Scientist: A tryptophan lies among the helices of our site on Biogenesis of lysosome-related organelles complex 1 subunit 5, from Ditrysia.

The target sequence is: MTMTELSREIGEIWSRLFDHRPFLNGEIKYMLKEFEEKRGDREVENLFKILEKITEIKDNESERIRKSGHNALPVLSEKLEQALNLCEELEKDYLETQKVCQKQIKSNQELRKREWDKFIDDMNFKCQRIDNAFEEKEEELRDLYADLKHKLNIADI

The starting minibinder, two helices joined by a loop, is: SSPEEAEENNRRFLEYIRGLADELKEKLIKAGLDPKEAEKIAEILYQYNVDYVESVDQLRKELFS

Colleague: Every structure and binding effect we discuss is a prediction, with no measurement behind it.

Scientist: What do N9H and Y48V do in the first round?

Colleague: Predicted binding is about unchanged, so the parent sequence stays. Binder Tyr48, on the second helix, lies against target Phe18, His20, Phe134 and Leu141 and hydrogen-bonds to Glu138. Valine makes no lasting contact. Binder His9 gains a hydrogen bond to the target's Phe23 backbone, which may compensate.

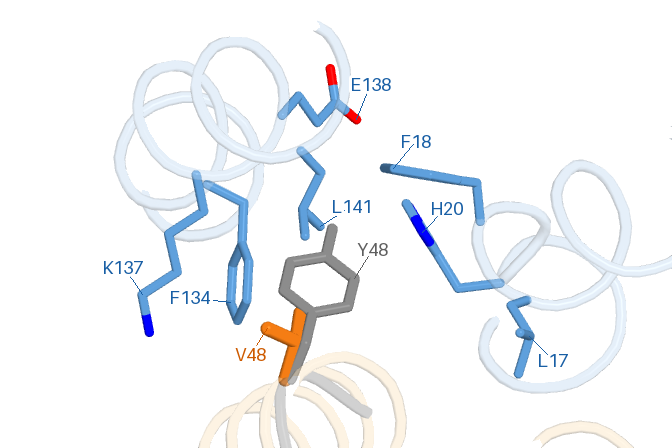
Y48V is shown near target Phe18, His20 and Phe134, with the old side chain gray, the new one orange and target residues blue. Dashes in these pictures mark polar contacts in a single prediction; the description keeps to bonds found in a majority of the models.

Scientist: And L33W with N49Y?

Colleague: Computed binding goes down sharply, and both are dropped. The binder's loop residue Leu33 touched target Leu148, Lys151 and Leu152, while its Asn49 hydrogen-bonded to target His20 and the Leu17 backbone. Bulky rings may not fit, but the variant cannot be placed reliably, so the cause is uncertain.

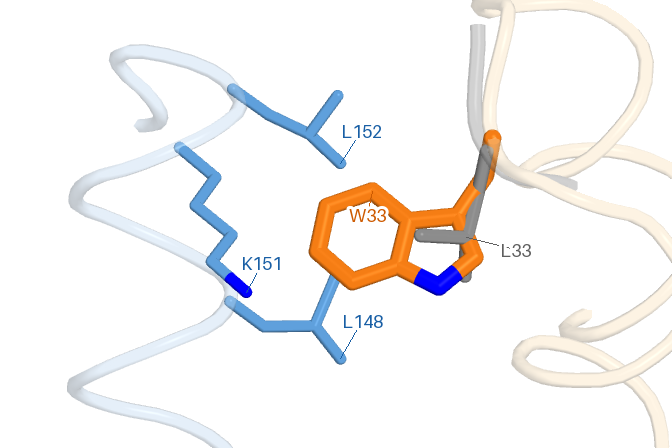
L33W is shown with target Leu148, Lys151 and Leu152.

Scientist: What about F13Y and I44R?

Colleague: The modelled interface improves, and both enter the parent sequence. Binder Tyr13 rests on target Phe23 as phenylalanine did. Binder Ile44 only grazed target Leu141, whereas arginine lies against it and forms a salt bridge with Glu140. Either substitution could be responsible.

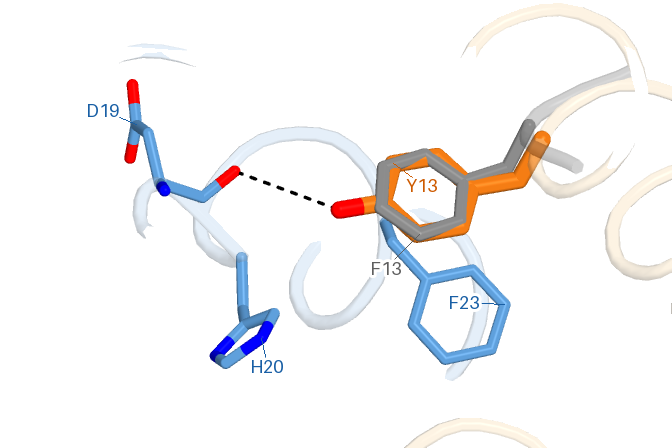
F13Y is shown with target Asp19, His20 and Phe23.

Scientist: How do Y48Q and E62I fare?

Colleague: They give a poorer predicted binder and are discarded. Binder Gln48 loses the ring's contacts with target Phe18, His20 and Glu138, and binder Ile62 cannot keep glutamate's salt bridge to target Arg129. Both losses may matter.

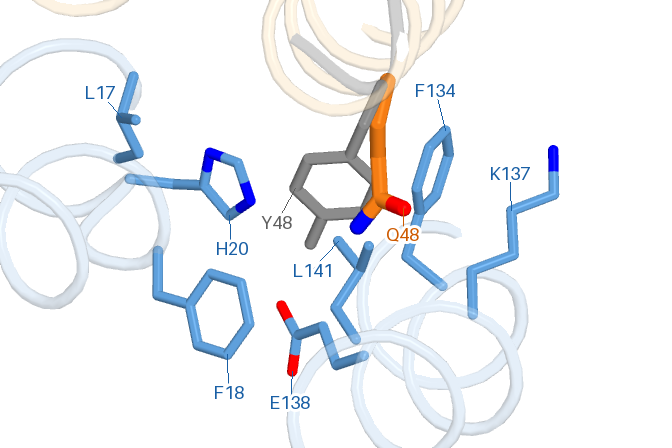
Y48Q is shown with target Phe18, His20, Phe134 and Glu138.

Scientist: Suppose we pair Y48W with V56A?

Colleague: Predicted binding is greatly reduced, so neither stays. Binder Trp48 keeps tyrosine's neighbours but loses the hydrogen bond to target Glu138. Shortening binder Val56 gives up target Leu24, Glu27 and Ile130, leaving only Phe23 and possibly a gap.

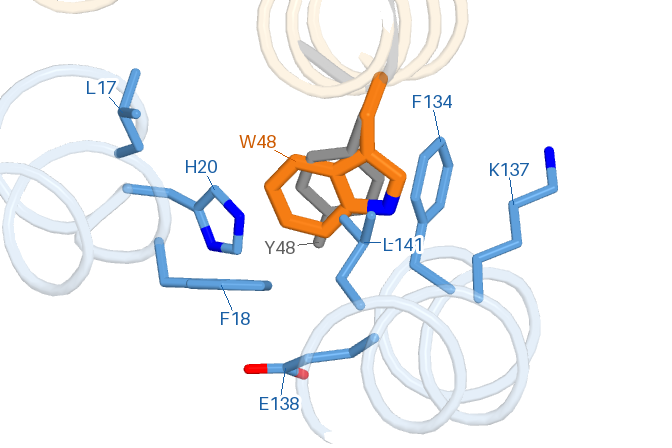
Y48W is shown with target Phe18, Phe134 and Glu138.

Scientist: What comes of N10Q and R44A?

Colleague: Computed binding holds about level, and the parent sequence stands. Binder Gln10 stays on target Phe23 and adds a hydrogen bond to Glu27, while binder Ala44 loses the salt bridge to target Glu140. These may cancel, or both may matter little.

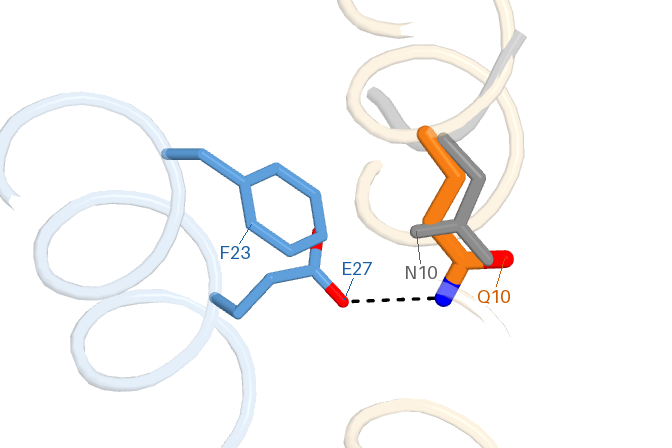
N10Q is shown with target Phe23 and Glu27.

Scientist: And Y48W alongside I41F?

Colleague: Predicted binding is essentially unchanged, and neither is kept. Binder Phe41 retains target Trp14 and Leu144 and adds Tyr145 and Leu148. Binder Trp48 again covers tyrosine's patch. This suggests that V56A drove the earlier fall, although the phenylalanine could be masking a cost here.

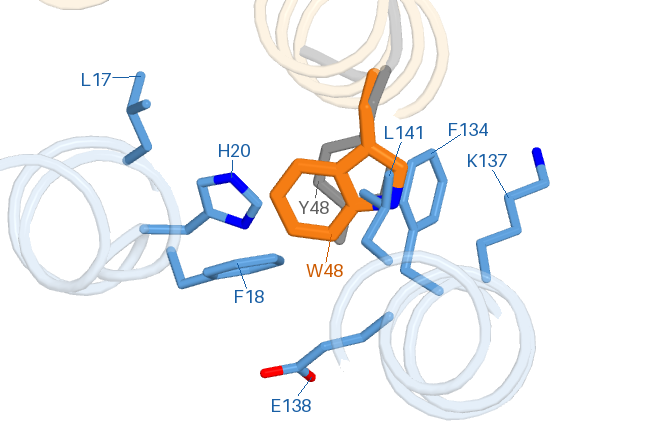
Y48W is shown with target His20, Phe134 and Leu141.

Scientist: What happens with E5Y and Y52L?

Colleague: The modelled interface deteriorates, so the pair is dropped. Binder Tyr5 still meets target Tyr30 but lacks glutamate's salt bridge to Lys33. Binder Leu52 keeps target His20 and Phe134 but misses Phe23 and Ile130, which the longer tyrosine reached.

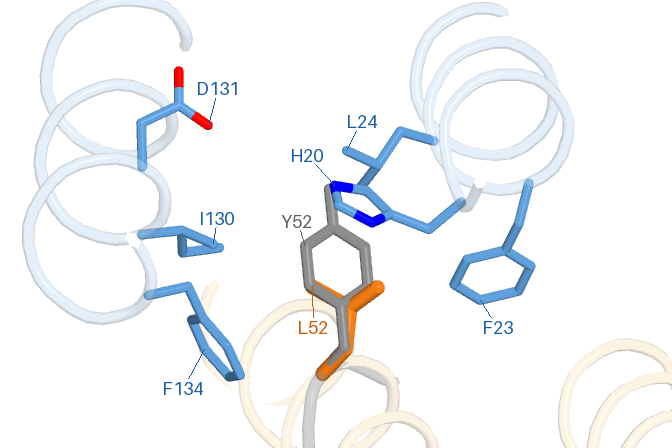
Y52L is shown with target His20, Phe23, Ile130 and Phe134.

Scientist: How about L28D with S55A?

Colleague: Computed binding goes up, and both are carried forward. Late in the first helix, binder Leu28 touched target Ile10 and Leu148; aspartate instead hydrogen-bonds to target Tyr145, whose hydroxyl suits a carboxylate. Binder Ala55 keeps serine's contacts with target Ile130 and Phe134, and may better suit both those nonpolar neighbours and its own helix. Their contributions cannot be separated.

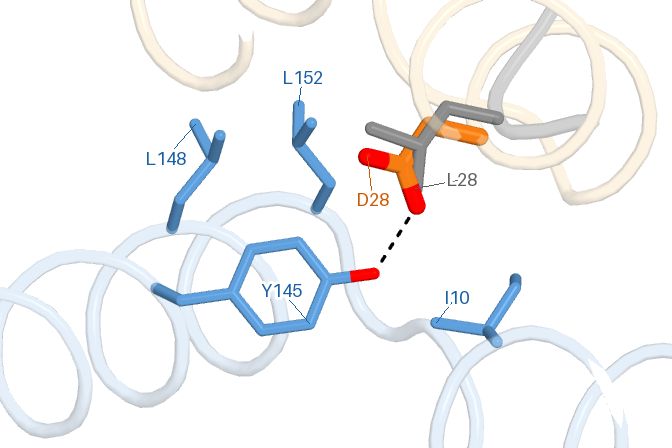
L28D is shown with target Ile10, Tyr145 and Leu148.

Scientist: What do L20F and E37G do?

Colleague: The modelled interface is no better or worse, so the parent sequence remains. Binder Phe20 meets target Ile13, Arg16 and Leu17 just as leucine did. Binder Gly37 nearly loses glutamate's contact with target Leu148.

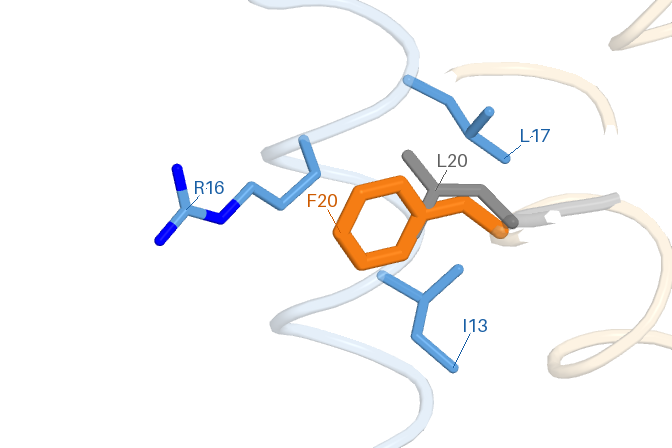
L20F is shown with target Ile13, Arg16 and Leu17.

Scientist: And N9H combined with Y48L?

Colleague: Predicted binding is reduced, and both are discarded. Binder His9 keeps a hydrogen bond to target Glu27 and adds Phe23 and Gly26. Binder Leu48 loses target Phe18, His20 and a hydrogen bond to the Phe134 backbone. Yet valine lost more and was tolerated with N9H in an earlier parent sequence, so contacts do not fully explain this.

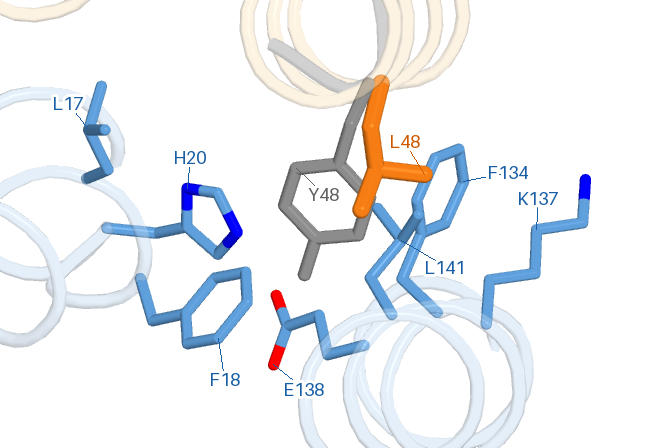
Y48L is shown with target Phe18, His20 and Phe134.

Scientist: Where do A6S and N10Q lead?

Colleague: To a better predicted binder, which becomes the parent sequence. Early in the first helix, binder Ser6 trades alanine's contact with target Tyr30 for a hydrogen bond to Glu27. Binder Gln10 stays on target Phe23, and binder Tyr13 gains a hydrogen bond to the target's Asp19 backbone. The new polar contacts plausibly help, though neither substitution appears alone.

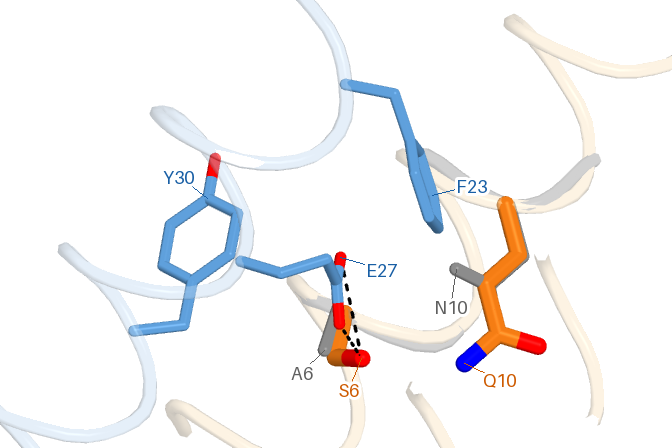
A6S and N10Q are shown with target Phe23, Glu27 and Tyr30.

Scientist: What about K30E and R44A?

Colleague: Computed binding hardly moves, and neither is retained. Binder Glu30 settles against target Leu6, which lysine only brushed. Binder Ala44 largely gives up target Leu141 and Leu144. With R44A tolerated in both pairings, the arginine seems dispensable.

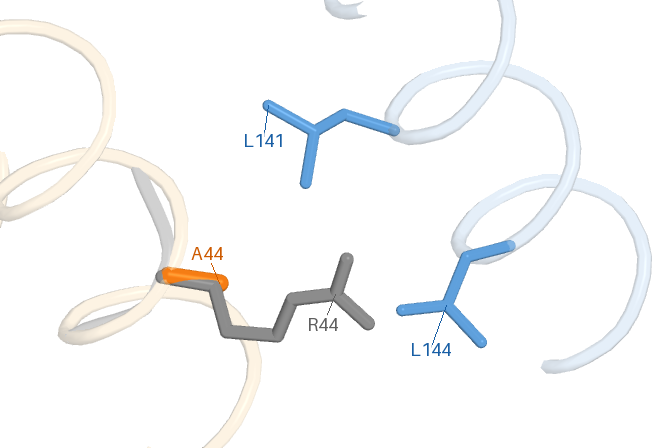
R44A is shown with target Leu141 and Leu144.

Scientist: How does a round with L24F and V56Y go?

Colleague: Predicted binding stays much the same, and the parent sequence is kept. Binder Phe24 extends beyond target Ile13 and Trp14 to Ile10, Leu17 and Tyr145. Binder Tyr56 leaves target Glu27 but hydrogen-bonds to Asp131 and the Cys127 backbone. Contacts lost elsewhere may offset these gains.

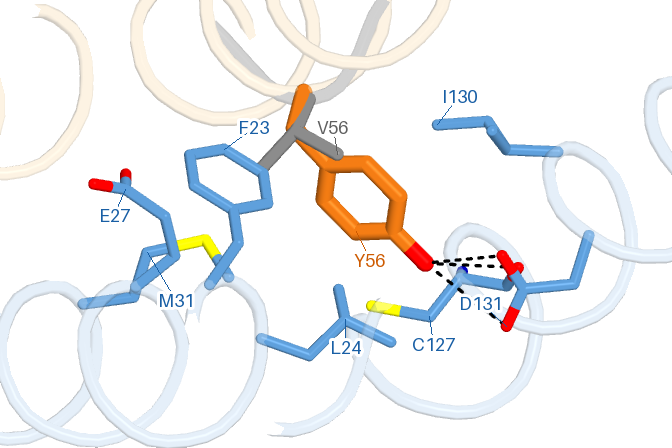
V56Y is shown with target Phe23, Leu24, Cys127 and Asp131.

Scientist: And L24I with A55R?

Colleague: The result is a comparable predicted binder and is not adopted. Binder Ile24 adds target Ile10 to leucine's contacts. Binder Arg55 lies on target Ile130 and Phe134 as alanine did, so a small side chain does not seem essential there.

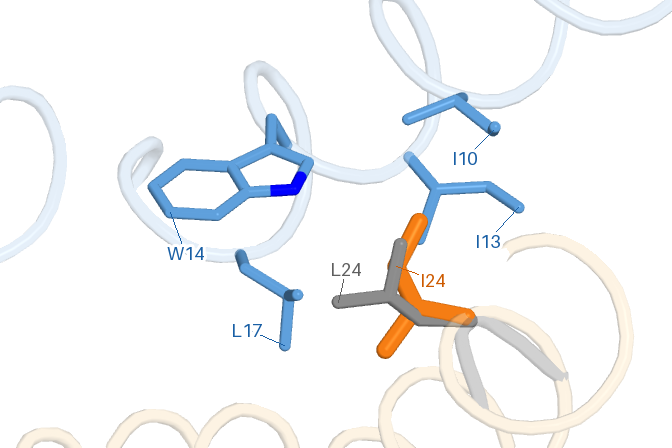
L24I is shown with target Ile10, Ile13 and Trp14.

Scientist: What follows from K27H and G32Y?

Colleague: The modelled interface fares about the same, so neither goes forward. Binder His27 replaces lysine's salt bridge to target Glu9 with a hydrogen bond and keeps the same neighbours. In the binder's loop, Tyr32 scarcely reaches the target, like the glycine before it.

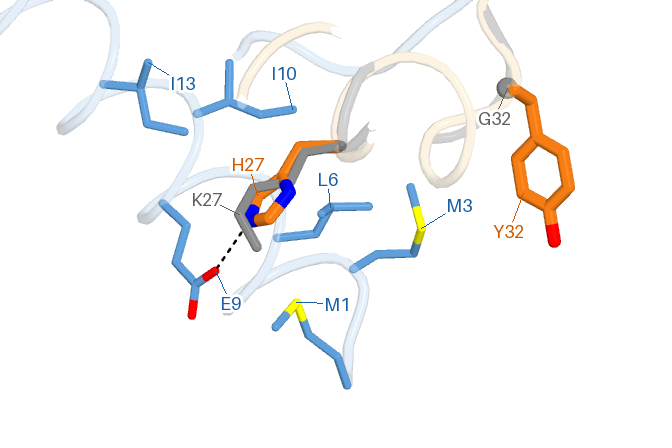
K27H and G32Y are shown with target Met3, Leu6, Glu9 and Ile13.

Scientist: And Y48L with F64N?

Colleague: Computed binding goes down, and the parent sequence stands. Binder Leu48 again loses target Phe18 and His20. Near the binder's end, Asn64 hydrogen-bonds to target Glu34, Phe35 and Lys38 but abandons Met31 and Phe119. Those bonds may be a poor exchange for a ring covering nonpolar surface, though either substitution could carry the cost.

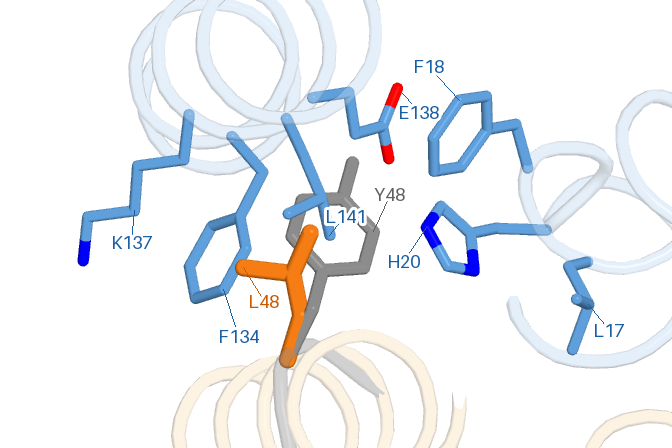
Y48L is shown with target Phe18, His20, Phe134 and Leu141.

Scientist: Which design is best overall?

Colleague: The one carrying A6S, N10Q, F13Y, L28D, I44R and S55A. It is a far better predicted binder than the start, with a confidently modelled interface.

Its sequence is: SSPEESEENQRRYLEYIRGLADELKEKDIKAGLDPKEAEKIAERLYQYNVDYVEAVDQLRKELFS

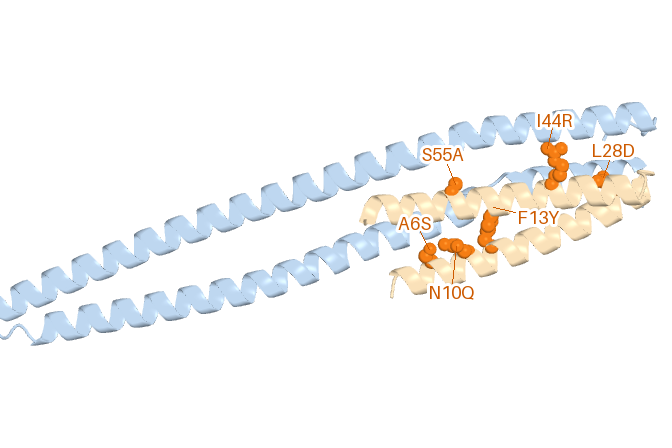
The final complex is shown with the target pale blue, the binder pale orange and side chains that differ from the start as orange spheres.

Scientist: So what does this target want from a binder?

Colleague: The predictions favor a long nonpolar face with aromatic rings along it. Binder Leu24 and Leu45 cover target Trp14, binder Tyr48 and Tyr52 span target His20 and Phe134, binder Val56 meets target Phe23, and binder Phe64 covers target Met31 and Phe119.

Around that face, they favor hydrogen-bonding side chains: binder Ser6, Tyr13 and Asp28 pair with target Glu27, the Asp19 backbone and Tyr145, respectively. Larger rings at binder positions 20, 24, 41 and 56 are tolerated without evident gain.

They disfavor adding bulk at binder positions 33 and 49 together, and probably shrinking positions 52, 56 or 64 or removing the salt bridges of binder Glu5 and Glu62. Tyrosine is the safest choice at 48, although valine and tryptophan are each tolerated in one pairing. Because the substitutions come in pairs, these single-position preferences remain inferences.